User: How does this nanobody sit on its target, a HIT family protein from a Nitrososphaeria archaeon?

Target: MVDCVFCRIAEGQEWAAVVWSDDEHIAFMDRYPVSRGHTLVTTKRHYRDLLEMDENAAGRLFSAVLRVAKAIQRALSPAGINVLQNNGSAAGQVIFHAHVHIIPRYGNPGGSIFRAGRLNVTEAELEEVAALIRKHL

Starting binder: QVQLQESGGGLVQPGGSLRLSCAASGSSSSLIQMGWYRQAPGKQRELVAAITRGSSTVYADSVKGRFTISRDNAKNTVYLQMNSLKPEDTAVYYCTALTKRGTDEYWGQGTQVTVSS

Structure prediction before any mutation:
Amino acid sequence: MVDCVFCRIAEGQEWAAVVWSDDEHIAFMDRYPVSRGHTLVTTKRHYRDLLEMDENAAGRLFSAVLRVAKAIQRALSPAGINVLQNNGSAAGQVIFHAHVHIIPRYGNPGGSIFRAGRLNVTEAELEEVAALIRKHL
Amino acid sequence: QVQLQESGGGLVQPGGSLRLSCAASGSSSSLIQMGWYRQAPGKQRELVAAITRGSSTVYADSVKGRFTISRDNAKNTVYLQMNSLKPEDTAVYYCTALTKRGTDEYWGQGTQVTVSS
């Protein structure tokens, strides 16, 4: 909780390539993206996972996901988009602050998201993509 | 609404130094990030450095060790100390800011930095 990297990002204590924010949510680039434009949408309040959230908070989170996903579609013209949310380490959750992945897919790599690797990119590269997405919000 | 005003650009010889300043005004909300981009003729804008409200920093690889970003949160002002300047640092430098509530990024008008003999 106090050592949560997503809390630090939401409070402005740690840098991220921020795409969008409102009073309750912040969206930023995944540091080790599956694909160009892989974005996380998270709540500013700390919830461990989706199962701690009330229905209205979860609804508002998904509305934020939709807004950001549409901006990604306009900015990057992916062939498809995965929307993925993990609850618990058995499901692949490694940061225990509720967040939704928006993962653009370009047909390369193709196939299941569950087999996809991660890319090494610089912070400057992430900021360039974040800036492009912001133009289409 | 946020307005950004840059200052400190100019002409300098290779190896010289400049300090850029950018003051943010018009905002009652906290800025979560401020930073600097640059654009050389015929090139795309690129990140130079950014700093968060909590003083977390990021730098482009091309400027690490030469440039230092800092901020004065009370004045909503960001500074870029540019040392050991090279001709390839010649560009228009733009101040940027992101707000806690905004979807918009804010940009200054830009200040020219020219490094030449």

Advisor: Every structure and outcome here is predicted, and nothing is measured. Numbering is sequential along each chain, without an antibody scheme.

The binder's CDR2 loop lies along target residues Gly12 to Trp15, with binder Gln33, Thr52 and Val58 around that tryptophan. CDR3 reaches target Trp20 and Ser21 and forms salt bridges to Asp23 and Arg134. Framework residues Tyr37 and Leu47 meet the target helix carrying Glu127. This design is our first reference, and each swap changes the binder.

User: Does the R53I, L98G design bind more tightly or more loosely than the reference?

Advisor: Far more loosely, by prediction. In the reference, binder Arg53 hydrogen-bonds to target Gly12, backbone to backbone, and binder Leu98 rests against target Arg134. Glycine removes that leucine side chain and may loosen CDR3, but no reliable pose emerges to confirm this.

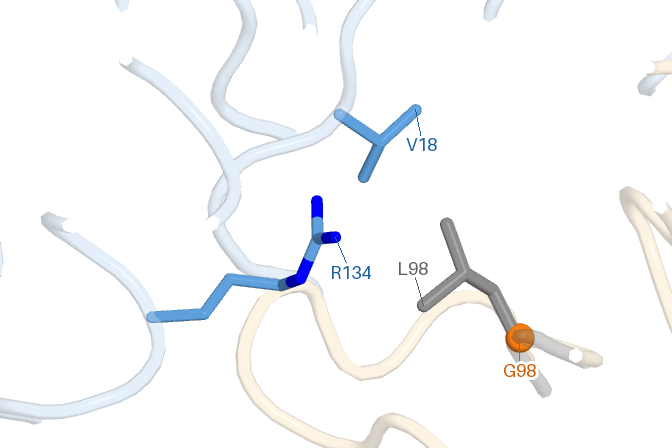
L98G is overlaid on the reference pose near target Val18 and Arg134, with the old side chain gray, the new residue orange and the target blue. Dashes in these pictures mark polar contacts in a single prediction; the text follows the consensus of the predictions, so the two can differ.

User: Does G54L with L98F enhance binding?

Advisor: No, it sharply reduces predicted binding, and the binder's placement becomes uncertain. Binder Gly54 normally bonds to the backbone of target Gly12. Leucine may resist a turn that glycine allows, or phenylalanine may crowd target Arg134.

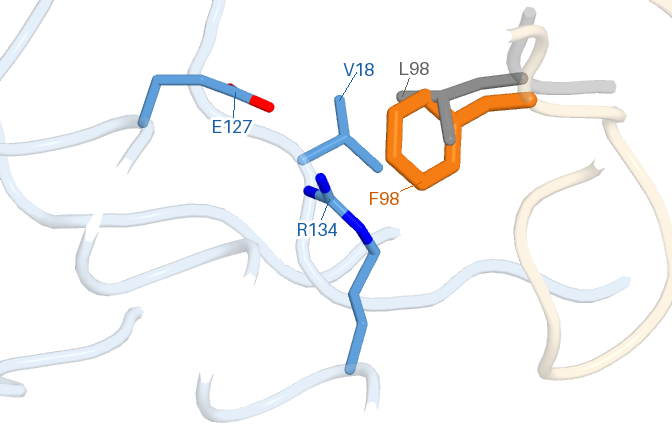
L98F is shown with target Val18, Glu127 and Arg134.

User: Do R53K, G54H and L98P reduce affinity?

Advisor: Yes, predicted affinity falls steeply, with no trustworthy pose. Both backbone partners of target Gly12 change at once, and proline may distort CDR3 near target Arg134. Their effects cannot be separated.

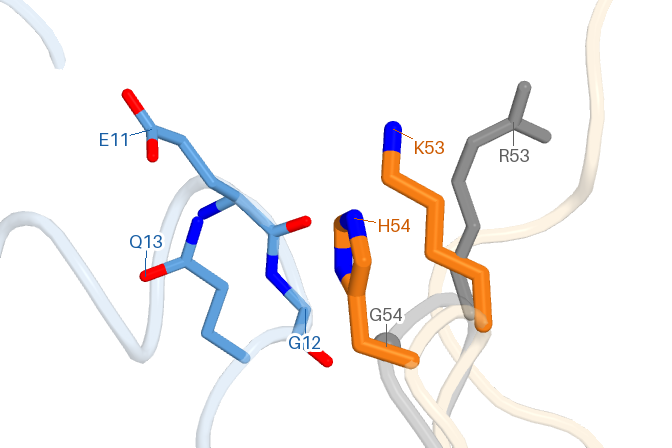
G54H and R53K appear beside target Glu11, Gly12 and Gln13.

User: Do V58M and R101W make the association less stable?

Advisor: Yes, much less stable in the model, which settles on no clear arrangement. Tryptophan cannot replace binder Arg101's salt bridge to target Asp23, and methionine may fit poorly where valine touches target Trp15 and Glu123.

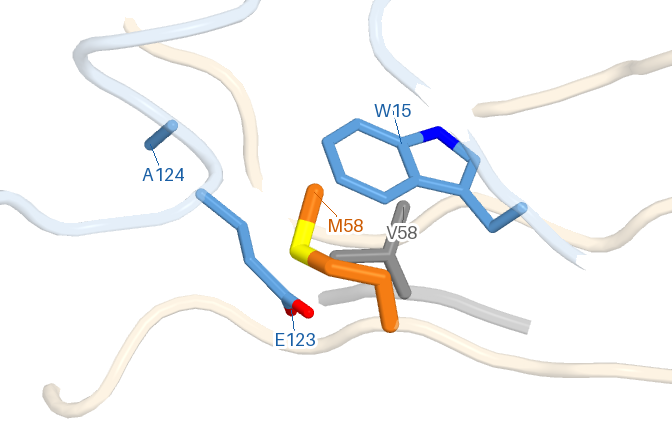
V58M is shown with target Trp15, Glu123 and Ala124.

User: Would Q33V, V58L and K100S be a step backward?

Advisor: Yes, predicted binding worsens. Binder Gln33 and Val58 both touch target Trp15, so the fit around that ring may suffer. Binder Lys100 bonds through its backbone to target Ser21 and Lys44, but the new pose is too uncertain to say whether serine does.

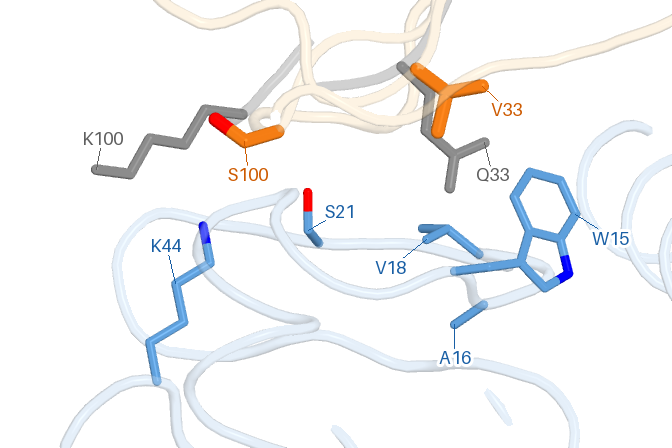
K100S and Q33V appear with target Trp15, Ser21 and Lys44.

User: Tighter or looser after T52H and G54F?

Advisor: Much looser, as computed. Binder Thr52 and Gly54 are small residues bonded to the backbone of target Gly12. Two rings plausibly obstruct that close approach, though there is no dependable pose to inspect.

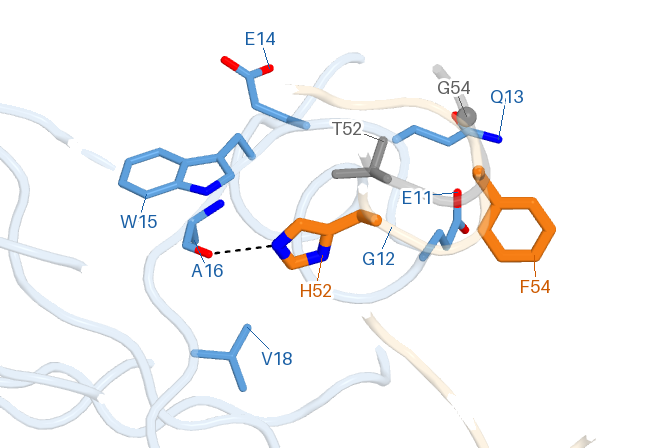
T52H and G54F are shown along target Glu11 to Ala16.

User: Does the S29L, Q33W design bind more tightly or more loosely?

Advisor: More tightly, the prediction says. Binder Trp33 keeps glutamine's contact with target Trp15 and also reaches Glu127, so its broader surface may help. Binder position 29 has no lasting contact before or after, though an indirect effect is possible. This becomes the reference.

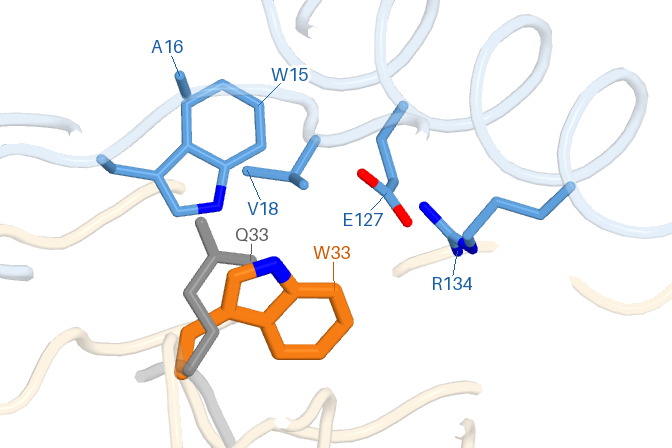
Q33W appears with target Trp15, Ala16 and Glu127.

User: Do W33N, T52S and R101L enhance binding?

Advisor: Yes, modelled binding improves. Binder Asn33 trades ring packing for a hydrogen bond to the backbone of target Ala16. Binder Ser52 bonds to the target backbone at Gln13 instead of Gly12, and touches Glu14 and Trp15. Binder Leu101 gives up the salt bridge but lies against target Asp22 and Asp23, while binder Glu105 loses packing against target Arg134. Small polar side chains may suit the exposed target backbone. All three swaps carry forward.

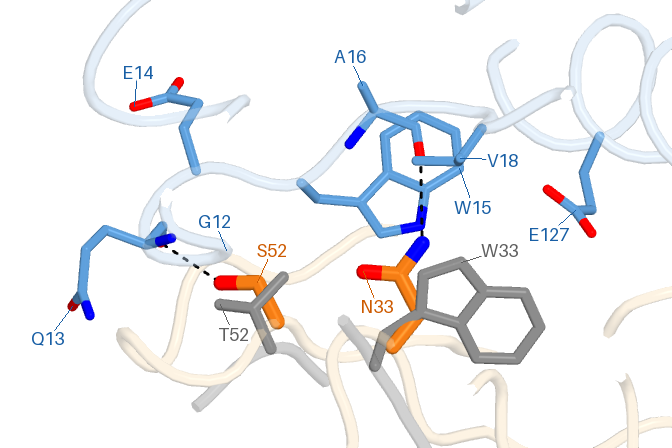
T52S and W33N are shown along target Gly12 to Ala16.

User: Do G54Y, S56Y and T103V reduce affinity?

Advisor: Yes, expected affinity drops greatly, leaving no credible pose. Tyrosines may crowd the places where binder Gly54 and Ser56 bond to the target backbone. Valine also removes binder Thr103's hydroxyl beside target Trp20.

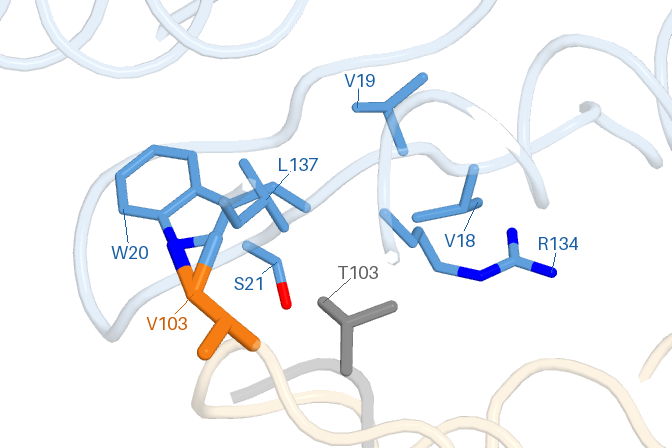
T103V appears with target Trp20, Ser21, Arg134 and Leu137.

User: Do T103S and E105H destabilize the association?

Advisor: Yes, it is predicted to be less stable. Binder Ser103 still touches target Trp20 and adds Arg134. Binder His105 escapes glutamate's repulsion from target Glu127, but replaces the salt bridge to Arg134 with a hydrogen bond and packing. Losing that charge pair may outweigh the relief.

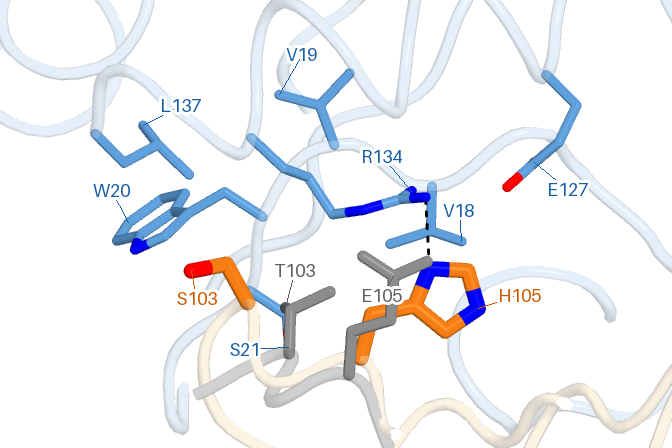
T103S and E105H are shown with target Trp20, Glu127 and Arg134.

User: Would S28G and I32L be a step backward?

Advisor: No, a predicted step forward, and the new reference. Binder position 28 has no persistent contact either way. Binder Leu32 only grazes target Val18 and Ser21, whereas isoleucine rests against Gly12 and Val18. However, binder Arg53 gains packing against target Gly12, and binder Thr103 against target Arg134, so the neighboring loops may settle better.

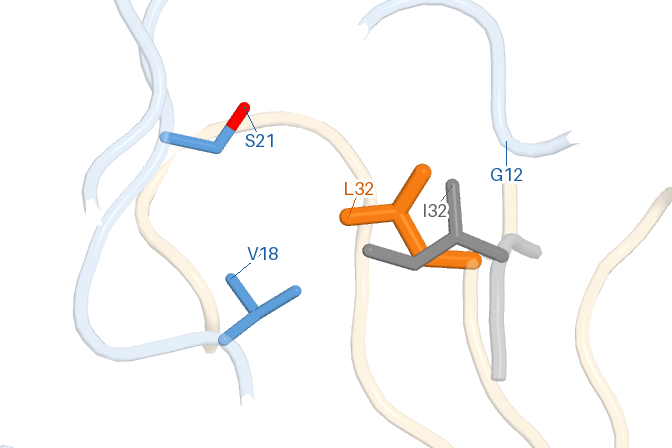
I32L appears with target Gly12, Val18 and Ser21.

User: Tighter or looser after R53I and K100L?

Advisor: Far looser in the prediction, with the placement unresolved. Binder Arg53 and Lys100 bond to target Gly12 and Ser21 through backbone atoms, which the new residues also have, so those bonds do not explain the loss.

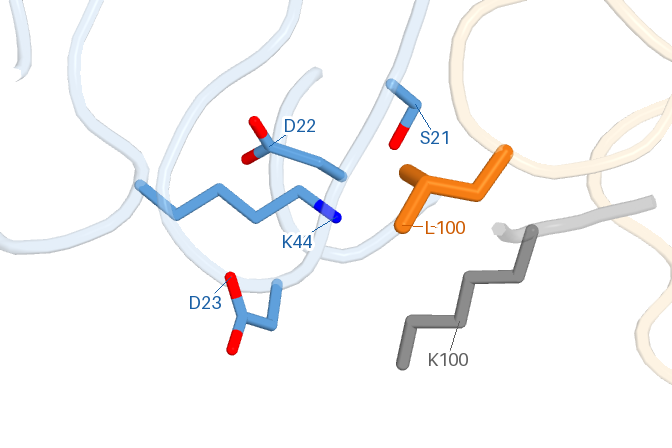
K100L is overlaid on the reference pose near target Ser21, Asp22, Asp23 and Lys44.

User: And does S30K with K100L bind more tightly or more loosely?

Advisor: More loosely, as modelled. Binder Leu100 keeps the backbone bond to target Ser21, and binder position 30 still makes no stable contact. The contacts leave this unexplained, though lysine's charge may be useful near target Asp22 and Asp23.

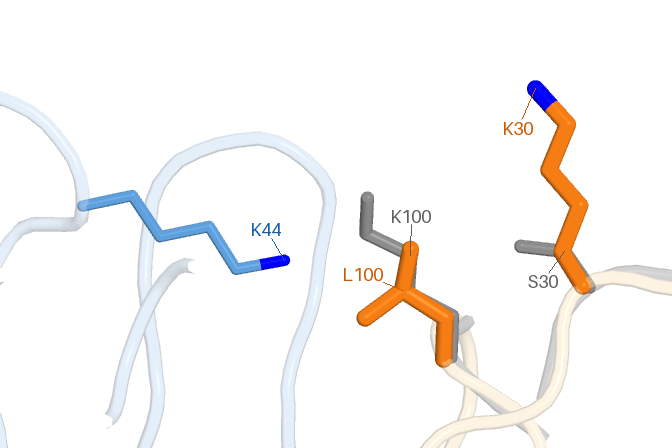
K100L and S30K are shown with target Lys44.

User: Do R53I, T99R and T103S enhance binding?

Advisor: Yes, they enhance predicted binding. Binder Ile53 preserves both the backbone bond and the packing with target Gly12, so arginine is dispensable here. Binder Ser103 loses threonine's bond to target Ser21 but adds Leu137 to its contacts with Trp20 and Arg134, perhaps fitting more snugly. Binder position 99 stays without a steady partner. The gain comes despite binder Ser52 losing its bond to target Gln13 and binder Leu101 leaving target Asp23. All three swaps enter the reference, with no single one credited.

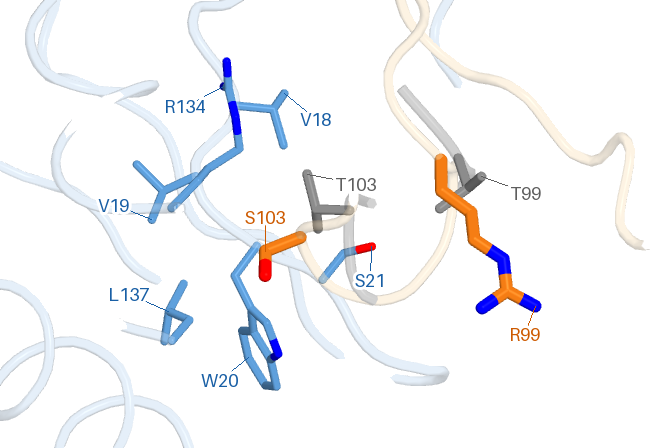
T103S and T99R appear with target Trp20, Ser21, Arg134 and Leu137.

User: Do L101R, S103T and D104G reduce affinity?

Advisor: Yes, computed affinity falls sharply, even though binder Arg101 regains its salt bridge to target Asp23 and binder Tyr37 bonds to target Glu127. Binder Thr103 retains target Leu137 but loses Trp20 and Arg134. That lost packing may matter, as may glycine's flexibility at binder position 104, which has no regular target contact.

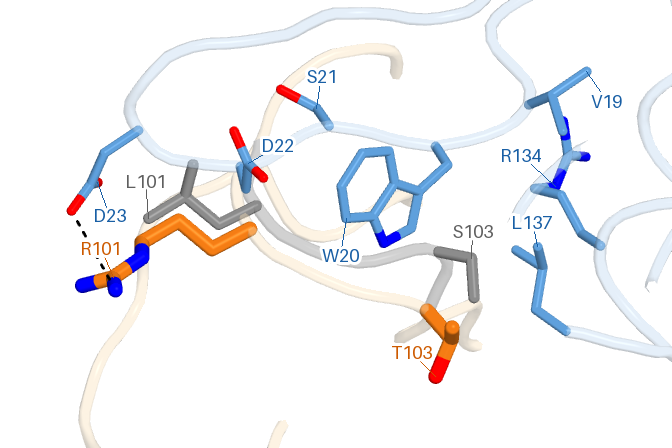
L101R and S103T are shown with target Trp20, Asp22, Asp23 and Leu137.

User: Do S56T, L98W and L101K make the association less stable?

Advisor: Yes, far less stable by prediction, with no convincing pose. Tryptophan may be too large where binder Leu98 meets target Val18 and Arg134. Threonine also adds a branch beside target Glu14 and Trp15, and lysine replaces the leucine against Asp22, so the cause stays open.

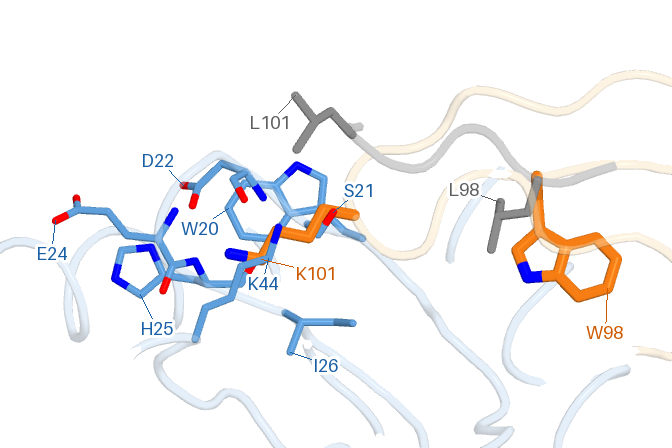
L98W and L101K are overlaid on the reference pose near target Trp20, Ser21 and Asp22.

User: Would S52T and S103P be a step backward?

Advisor: Yes, modelled binding worsens greatly. Binder Thr52 keeps serine's contacts with target Gly12 and Trp15, but binder Pro103 loses target Arg134. Binder Asn33 and Ile53 also lose their bonds to the target backbone, and binder Ala50 leaves target Trp15. An extra methyl group or a stiffer CDR3 may shift the whole fit.

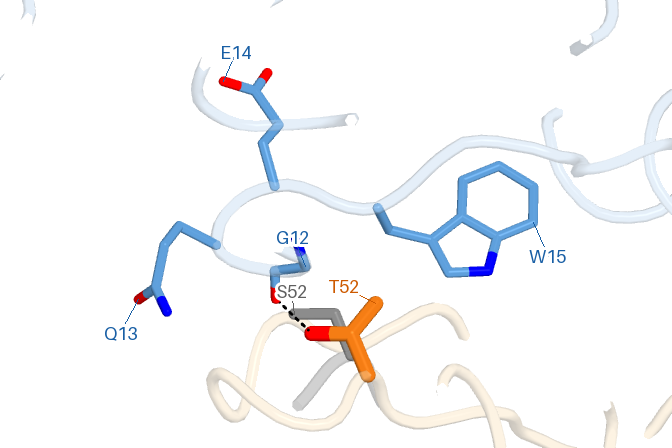
S52T appears beside target Gly12 to Trp15.

User: Tighter or looser after N33Q and S103T?

Advisor: Much looser, according to the prediction. Binder Gln33 keeps the bond to target Ala16 and now touches Trp15, while binder Ser52 loses that ring. Binder Thr103 loses target Arg134, and a new bond from binder Tyr37 to target Glu127 does not compensate. Each swap adds only one carbon, which suggests little spare room at one or both sites.

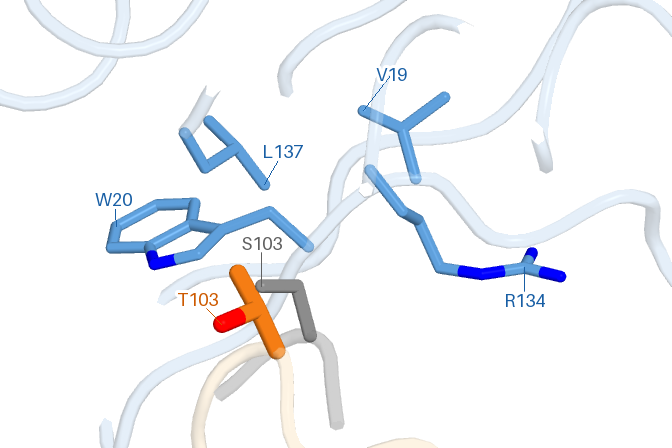
S103T is shown with target Val19, Trp20, Arg134 and Leu137.

User: Which design comes out best overall?

Advisor: The one carrying S28G, S29L, I32L, Q33N, T52S, R53I, T99R, R101L and T103S. It is predicted to bind far better than the start, with a confidently modelled interface.

Final binder: QVQLQESGGGLVQPGGSLRLSCAASGSGLSLLNMGWYRQAPGKQRELVAAISIGSSTVYADSVKGRFTISRDNAKNTVYLQMNSLKPEDTAVYYCTALRKLGSDEYWGQGTQVTVSS

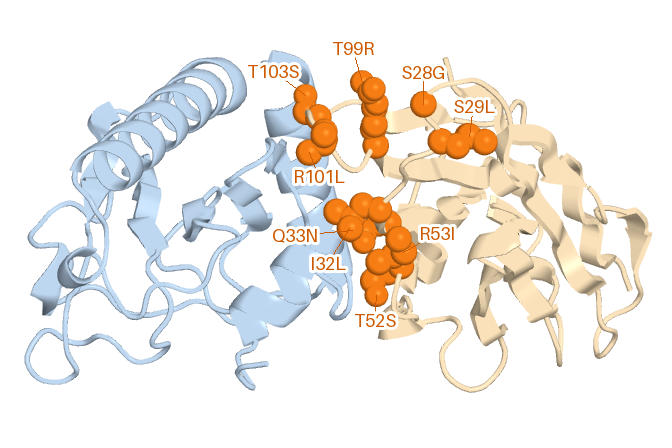
The final complex shows the target in pale blue, the binder in pale orange and side chains changed from the start as orange spheres.

User: What does this target want from a binder?

Advisor: The predictions favor a close fit to two stretches of target backbone, though the swaps come in groups, so individual preferences remain inferences. Along target Gly12 to Ala16, they favor small hydrogen-bonding binder residues: Asn33, Ser52 and Ser56. Binder Ile53 and Gly54 supply backbone bonds, while compact Ala50 and Val58 rest against target Trp15.

Around target Ser21, they favor backbone bonds from binder Lys100 and Gly102, with binder Leu101 against target Asp22 and a small Ser103 against target Trp20, Arg134 and Leu137. Binder Leu32 and Leu98 cover target Val18, and an acidic binder Glu105 pairs with target Arg134.

They disfavor designs that replace binder Gly54, Leu98 or Lys100, enlarge positions 52, 56 or 58, or remove the charge at 105. An added salt bridge or hydrogen bond does not ensure better predicted binding when packing is lost elsewhere.